Side-chain replacements in a nanobody against a death-on-curing family toxin

How should a nanobody cover a surface where oily side chains lie next to charged ones? Burying nonpolar groups is generally rewarded, while burying a charge or a polar group without a partner carries a cost. This largely helical site, on a type II toxin-antitoxin system death-on-curing family toxin from Planctomycetota, poses that problem by mixing aromatic and small aliphatic residues with arginines.

Target sequence: MGIELVLWIHAESIARFGGSEGVRDAGLLASALERPKHRWALAPEPPSIGRLAAAYAFGIARNHPFTDGNKRTAFVVCFAFLARNGWRVEAEPEELYDVFLGLAEGRVDEESLERWLASRLRPHASP

Starting nanobody: QVQLVESGGGLVQPGGSLRLSCAASGFISNILTMAWFRQAPGKEREGVSWLLWPMGDTTYVDSVKDRFTISRHNANNTVYLQMNMLKPEDTAIYYCAAEDLRYLGLPGNEFDYWGQGTQVTVSS

Backbone model:
């Protein structure tokens, strides 16, 4: 996912749902978006789609690159990445909310998010 | 494809209430935002309320704040707009709209899927 799309997702999230605009730290944003590339480059085999999605979400949530809306942006970027690659997440709304709250609060790490996604990822072709 | 079907419109007196429904069907797994828009005669279509699925964040245009409530019932994939304390200026065609995660980044306020609209008329 390119930085332009991530910036658009953040700006729309702020415009619709509130918070202060802007990138707090452009270096931390760039670092967050490099995290999936490092997972790909360092793996002896191609990483799962869930590992890459977890890297996006954790990088944004941990690095906190925006003034506001880091939780919402991490969630949307993660799920947009999965959707654009042909995957959906099958989970109850309460589970989805709780896992992303846990990510933001530091209760859920990248590996835990990856495992949680892996058990719930489904291809788009399902009804 | 995704189909959105609105219902619940009608004629109501000022101060009254209506509940609009939007039933979503088809490939709905990638729906991010569901929203209500309205278009009054001679005016441009305007956003009324938005719901960010599944985070649950909601927002409203100022003119309906504290009178309208957007909600979603997960079991039947239906989004509701509860409209209370209706005023004549709320008269409009109300549209349900949805945004797909796969197509994010389009310019403006364009949503990917739209219902046919349901008429709400607030008159004595």
């Amino acid at each position: 996912m390119g930085i332009e799309l991530v910036l658009w997702i953040h700006a729309e999230s702020i415009a619709r749902f509130g918070g202060s605009e802007g990138v707090r730290d452009a270096g931390l944003l760039a670092s967050a978006l490099e995290r999936p590339k490092h997972r790909w480059a360092l793996a002896p085999e191609p990483p799962s789609i869930g590992r890459l999605a977890a890297a996006y979400a954790f990088g944004i949530a941990r690095n906190h690159p925006f003034t506001d809306g880091n939780k919402r942006t991490a969630f949307v970027v993660c799920f947009a990445f999965l959707a654009r690659n042909g995957w959906r997440v099958e989970a109850e709304p309460e589970e989805l909310y709780d896992v992303f709250l846990g990510l933001a609060e530091g209760r859920v790490d990248e590996e835990s998010l990856e495992r949680w996604l892996a058990s719930r990822l489904r291809p788009h072709a399902s009804p | 494809q995704v189909q959105l079907v609105e219902s619940g419109g009608g004629l109501v007196q000022p101060g009254g209430s209506l509940r609009l429904s939007c039933a979503a069907s088809g490939f709905i797994s990638n729906i991010l935002t569901m929203a209500w828009f309205r278009q009054a005669p001679g005016k441009e279509r305007e956003g009324v309320s938005w719901l960010l699925w599944p985070m649950g964040d909601t927002t409203y245009v100022d003119s309906v704040k504290d009178r309208f409530t957007i909600s979603r019932h997960n079991a039947n994939n239906t989004v509701y707009l509860q409209m209370n304390m209706l005023k004549p200026e709320d008269t409009a065609i109300y549209y349900c709209a949805a945004e797909d995660l796969r197509y994010l980044g389009l310019p403006g306020n364009e949503f990917d899927y739209w219902g046919q609209g349901t008429q709400v008329t607030v008159s004595s």

Residues are numbered sequentially along each chain, without an antibody numbering scheme. Every structure and outcome here is a computed prediction, and none comes from a laboratory measurement. Each variant is compared with the parent, meaning the best design so far, and all replacements are in the nanobody.

1. P54R+D57E scores far below the parent. In the parent's CDR2, Pro54 rests on the target's Phe75, while Asp57 lies against the target's Phe17 and forms a salt bridge with its Arg72. The variant yields no reliable pose, so its contacts cannot be read. A charge beside an aromatic ring or a lengthened acid could each be responsible, and the parent stays.

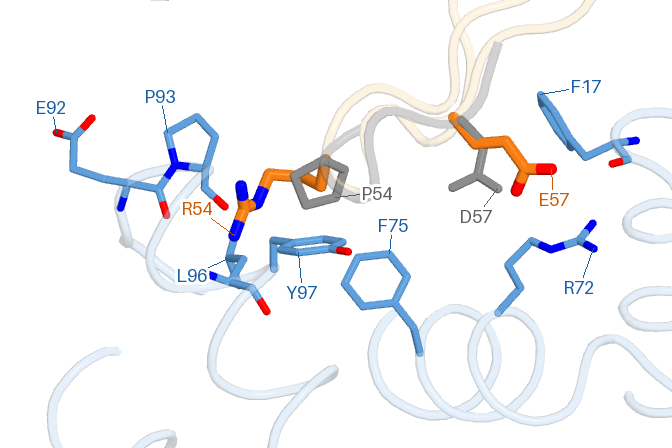
P54R+D57E, with the variant laid onto the parent's pose near target Phe17, Arg72 and Phe75; old side chains are gray, new ones orange and target residues blue. Only one of the repeated predictions is pictured each time, with dashes for its possible hydrogen bonds; some don't hold up in repeat predictions, and the text doesn't count them.

2. With L52R+W53M, predicted binding is much weaker. CDR2's Leu52 originally packs against the target's Phe17, and Trp53 has no consistent partner. Again the complex cannot be modelled with confidence. An arginine at 52 would bring positive charge toward the target's Arg16 and Arg72, a plausible but unproven cause.

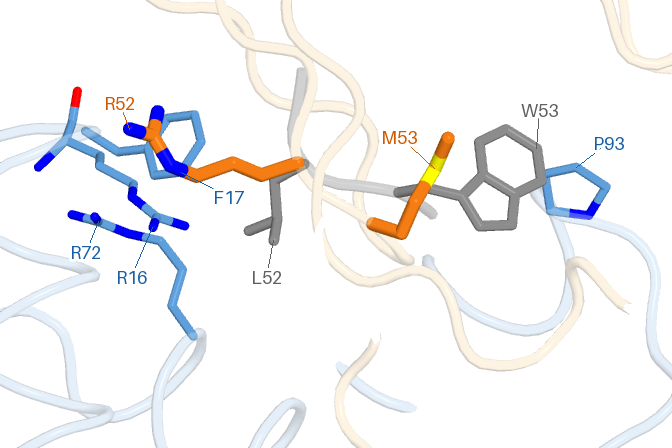
L52R+W53M, with the variant laid onto the parent's pose near target Arg16, Phe17 and Arg72.

3. L51F+L101Q is strongly disfavored by the calculation. CDR2 position 51 only grazes the target's Phe17 with either side chain. In CDR3, Leu101 covers the target's Phe79, Ala80 and Ala83. Gln101 keeps Phe79 but leaves the alanines, meeting Arg88 and hydrogen bonding to the Val89 backbone. The pose shifts and CDR1 loses contacts with the target's His124 and Val76, suggesting that the new bond is poor compensation for the nonpolar fit.

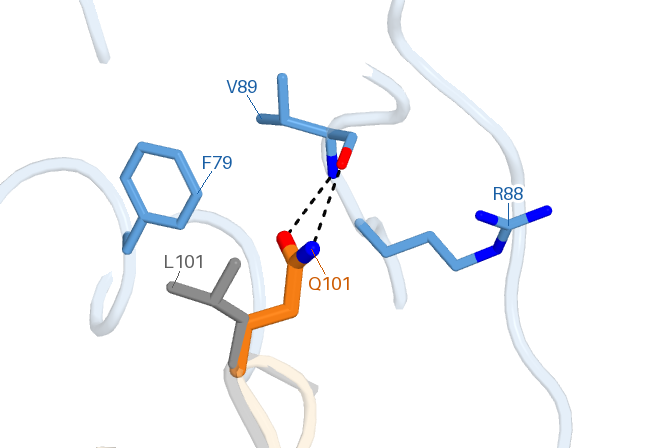
L101Q near target Phe79, Arg88 and Val89, with the old binder laid onto the new pose.

4. The calculation also places L51F+L101D far below the parent. Phe51 remains marginal, while Asp101 gives up the Phe79, Ala80 and Ala83 patch for a hydrogen bond to the target's His124. The same CDR1 contacts disappear. A carboxylate is ill suited to that nonpolar patch, although both this variant and the last contain L51F, which could share the blame.

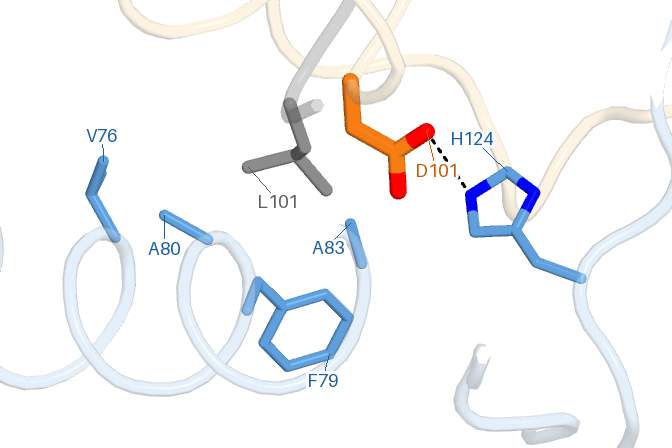
L101D among target Phe79, Ala80, Ala83 and His124.

5. N30Q+G105Y is predicted to be very harmful. The parent's Asn30, in CDR1, touches the target's Ala83 and His124 and hydrogen bonds to the latter. Gly105, in CDR3, sits at the fringe of the target's Leu5 and Trp8. No dependable pose emerges. Tyrosine may crowd the loop or forbid a shape that glycine allows, but the longer amide at 30 cannot be ruled out.

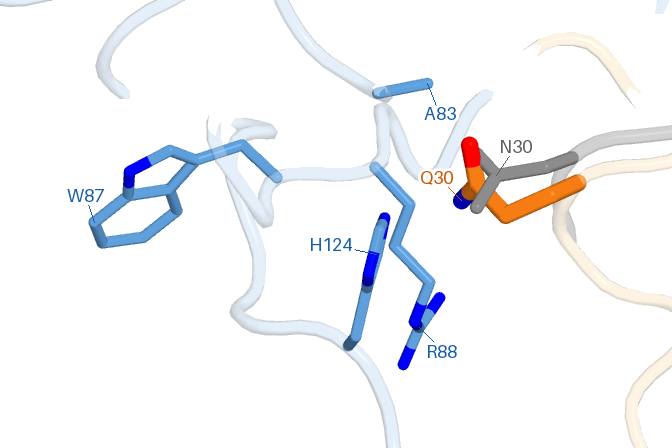
N30Q beside target Ala83, Arg88 and His124.

6. F27W+T58R leaves predicted binding about the same. In CDR1, Trp27 preserves the contact that Phe27 makes with the target's His124 and extends it to Ala125. CDR2 position 58 hardly reaches the target's Phe17 as either threonine or arginine. Both positions seem peripheral, and the parent is retained.

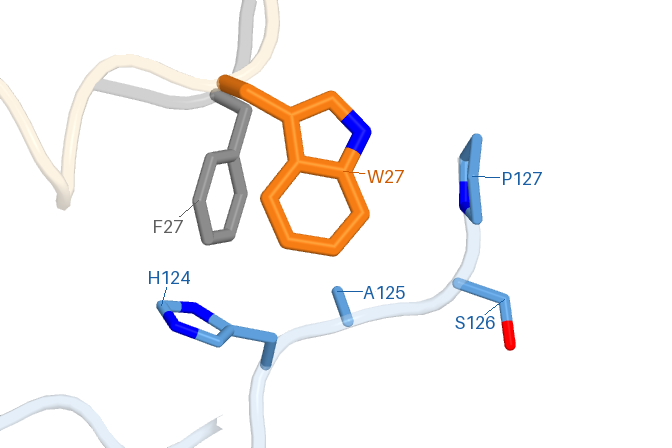
F27W beside target His124, Ala125 and Pro127.

7. L52F+G105D scores below the parent. Phe52 keeps leucine's contact with the target's Phe17 and adds Phe75 and Val76, while Asp105 merely brushes the target's Leu5, Trp8 and Arg84. The extra packing does not explain the decline. The ring may be too bulky, or CDR3 may need its glycine, now replaced in two disfavored variants.

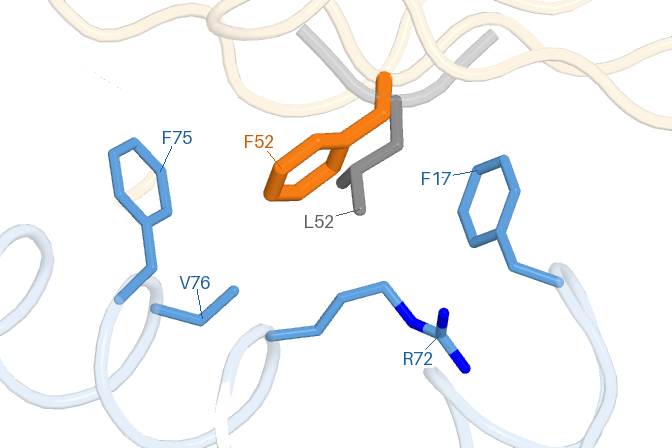
L52F among target Phe17, Phe75 and Val76.

8. Predicted binding is far weaker for L101F+F111I. Phe101 contacts the target's Phe75 and Phe79 but abandons Ala80 and Ala83. Further along CDR3, Ile111 loses the contact that Phe111 makes with the target's Arg16. Either loss could matter, but the first suggests that position 101 needs a particular shape as well as nonpolar character.

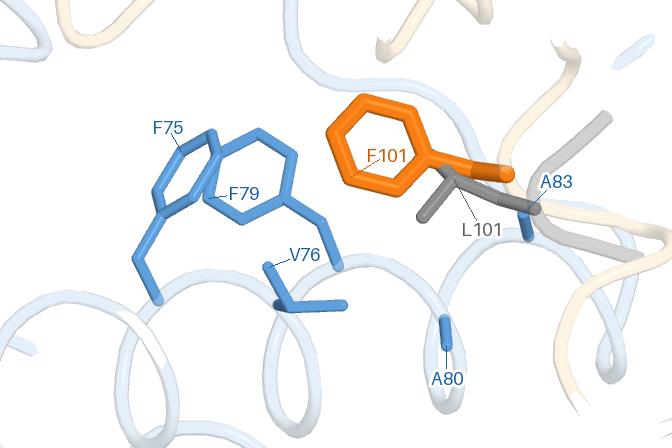
L101F near target Phe75, Phe79, Ala80 and Ala83.

9. F27L+T58S is predicted to be harmless, with no real gain. Leu27 leaves the target's His124 and only skims Ala125 and Pro127, and Ser58 stays at the edge of the target's Phe17. The nanobody's Trp50 also loses Phe17. Since neither enlarging nor trimming residue 27 moves the outcome, its contact with His124 probably contributes little. The parent stands.

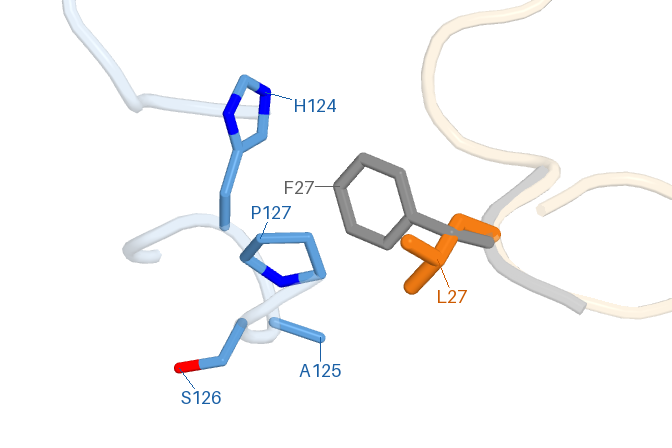
L27 replacing F27 (F27L) near target His124, Ala125 and Pro127.

10. P54M+R102S scores level with the parent and is not kept. Met54 retains proline's contact with the target's Phe75 and reaches Phe79 and Leu96, a nonpolar setting that suits methionine. In CDR3, Ser102 gives up arginine's packing on the target's Ala83 and its backbone hydrogen bond to Arg84. A gain and a loss may cancel, or both may be unimportant.

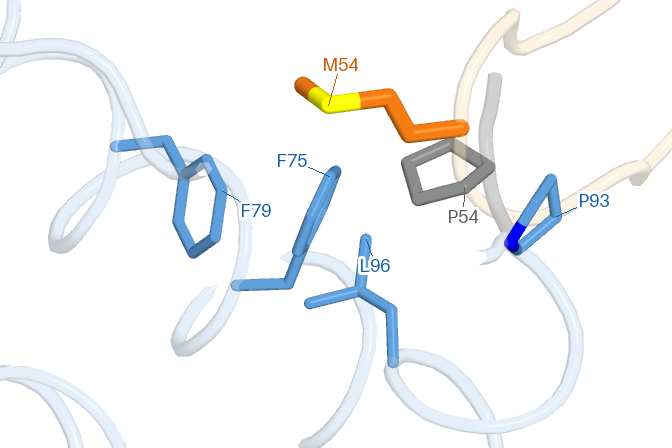
P54M among target Phe75, Phe79 and Leu96.

11. L52S+L106M is favored by the calculation. Ser52 still touches the target's Phe17 and adds a hydrogen bond to Arg72, although the nanobody's Trp50 loses Phe17. CDR3 position 106 has no lasting target contact before or after. Serine is the likelier contributor: a small hydroxyl may suit this boundary between ring and charge better than the bulky arginine and phenylalanine tried earlier. Both replacements enter the new parent.

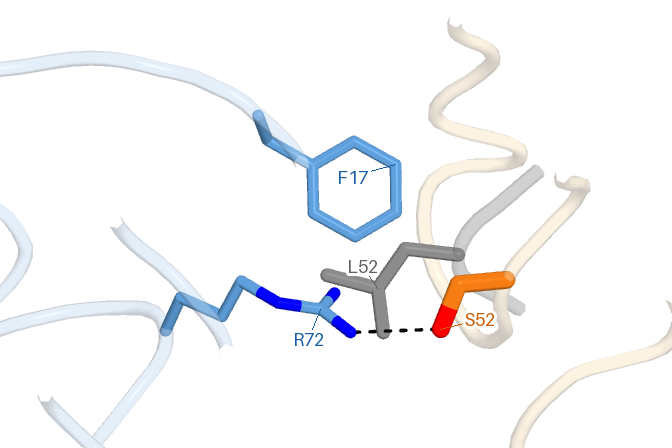
L52S beside target Phe17 and Arg72.

12. F27Y+L32F makes predicted binding weaker. Tyr27 has no stable partner where Phe27 meets the target's His124. Also in CDR1, Phe32 keeps leucine's contact with the target's Val76 and adds Phe75, while the nanobody's Asn30 comes off Ala83. Given the earlier tolerance at 27, the larger ring at 32 is the more likely culprit, perhaps by displacing the loop.

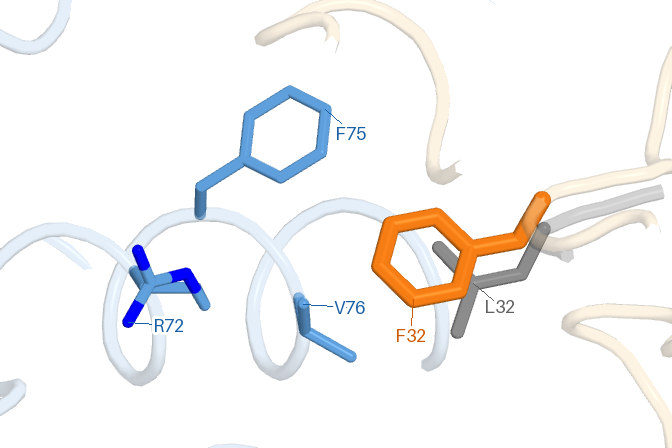
L32F near target Arg72, Phe75 and Val76.

13. N30L+M55F scores above the parent. Leu30 forfeits asparagine's hydrogen bond to the target's His124, yet still packs against that residue and Ala83 and adds Arg88. In CDR2, Met55 lies on the target's Tyr97 in this parent, whereas Phe55 meets Arg72 and Phe75. Leucine can cover an arginine's aliphatic stem, and a phenyl ring suits both arginine and aromatic neighbors. Either may supply the gain, and both are carried forward.

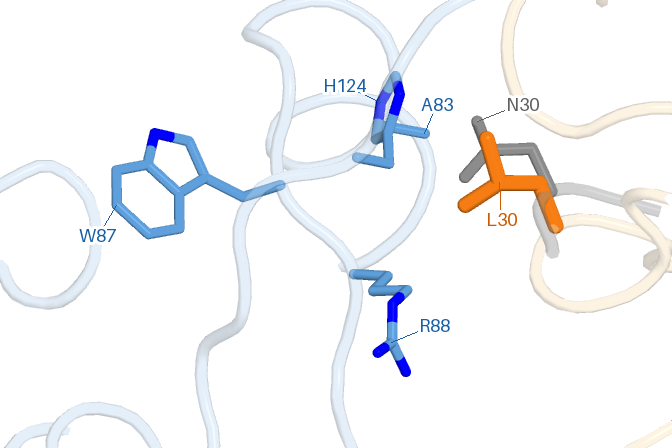
N30L among target Ala83, Arg88 and His124.

14. L32M+L101I is predicted to be harmful. Met32 exchanges the target's Val76 for Phe75, and Ile101 touches Phe79 and Ala80 just as the parent's leucine does. The nanobody's Leu30 loses the target's Arg88. Both replacements preserve nonpolar character, so the decline probably reflects shape, whether methionine's longer reach or isoleucine's branch near the backbone.

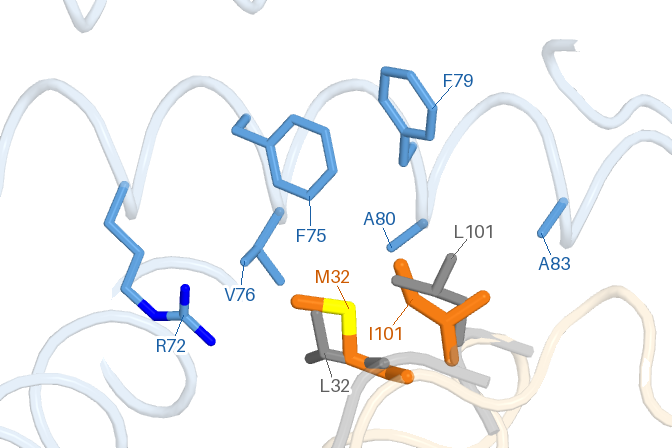
L32M+L101I near target Phe75, Val76, Phe79 and Ala80.

15. With E99Q+M106L, predicted binding is stronger. CDR3's Glu99 forms a salt bridge with the target's Arg16, while Gln99 only grazes Trp8. Position 106 returns to leucine, still away from the target. Elsewhere, the nanobody's Trp50 gains Arg16, Phe27 gains Arg88 and Asn74 gains Pro93, while Trp53 loses Leu96, Phe55 loses Phe75 and Phe111 loses Arg16. These trades offer no clear explanation, though removing an acid may ease the cost of burying charge. This variant becomes the parent.

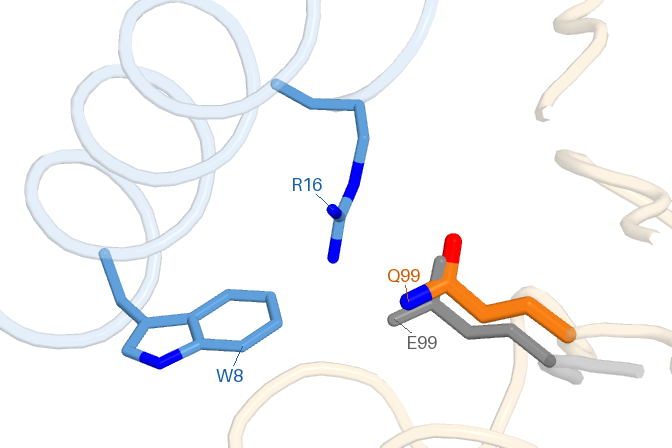
E99Q near target Trp8 and Arg16.

16. R102N+L104F falls far below the parent in the calculation. Arg102 rests on the target's Ala83 and His124, whereas Asn102 meets Arg88 and hydrogen bonds to the Val89 backbone and, through its own backbone, to His124. CDR3's Phe104 keeps leucine's Trp8 and Ile9 contacts and adds Val76. The pose shifts, moving the nanobody's Leu30 from Ala83, Arg88 and His124 to Val89, Ala91 and Leu96. As in variant 3, new hydrogen bonds accompany an apparently poorer overall fit.

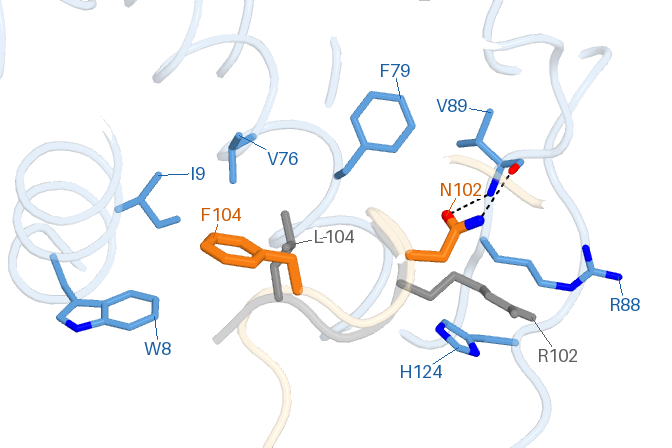
R102N+L104F near target Trp8, Ile9, Arg88, Val89 and His124, with the old binder laid onto the new pose.

17. L32N+R102Y is disfavored by the calculation. Asn32 all but loses leucine's contact with the target's Val76. Tyr102 keeps Ala83 and trades His124 for Arg84 and Pro127. The nanobody's Ser29 and Leu104 gain hydrogen bonds to the target, but Leu30 leaves Ala83. An amide is a poor partner for valine, which may explain the result, though tyrosine's share is unknown. The parent is unchanged.

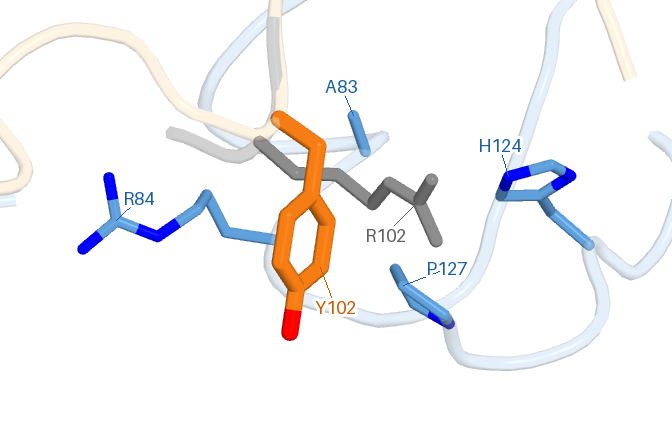
R102Y among target Ala83, Arg84, His124 and Pro127.

The best design overall is variant 15, which carries N30L+L52S+M55F+E99Q relative to the start. It scores far above the starting nanobody, and its interface is modelled with confidence.

Final nanobody: QVQLVESGGGLVQPGGSLRLSCAASGFISLILTMAWFRQAPGKEREGVSWLSWPFGDTTYVDSVKDRFTISRHNANNTVYLQMNMLKPEDTAIYYCAAQDLRYLGLPGNEFDYWGQGTQVTVSS

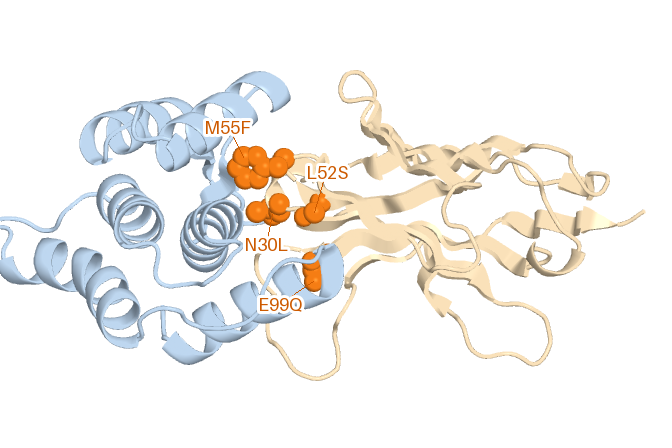
The final complex, with the target pale blue, the nanobody pale orange and side chains that differ from the start as orange spheres.

Because replacements come in pairs, the preferences at single positions remain inferences. The predictions favor leucines on the target's nonpolar patches: nanobody Leu101 on Phe79 and Ala80, Leu32 on Val76, Leu104 on Trp8 and Ile9, and Leu30 on Ala83, Arg88 and His124. In CDR2 they favor an aromatic residue at 55, which in the final model contacts the target's Lys71, Arg72, Tyr97, Phe100 and Leu101, and a nonpolar residue at 54 against Phe75 and Leu96. A small serine suits position 52 beside the target's Phe17, although its hydrogen bond to Arg72 does not appear in the final model.

The target's arginines still have acidic partners in the favored design. Nanobody Asp57 pairs with Arg72, and Glu110 pairs with Arg16 despite lying near the target's Glu12, so position 99 can be neutral. Positions 27 and 58 appear fairly permissive. The predictions argue against replacing nanobody Leu32, Leu101 or Gly105, against bulk at 52 or 104, and against arginine at 54. They also disfavor gaining hydrogen bonds or extra aromatic contacts at the expense of the existing nonpolar fit.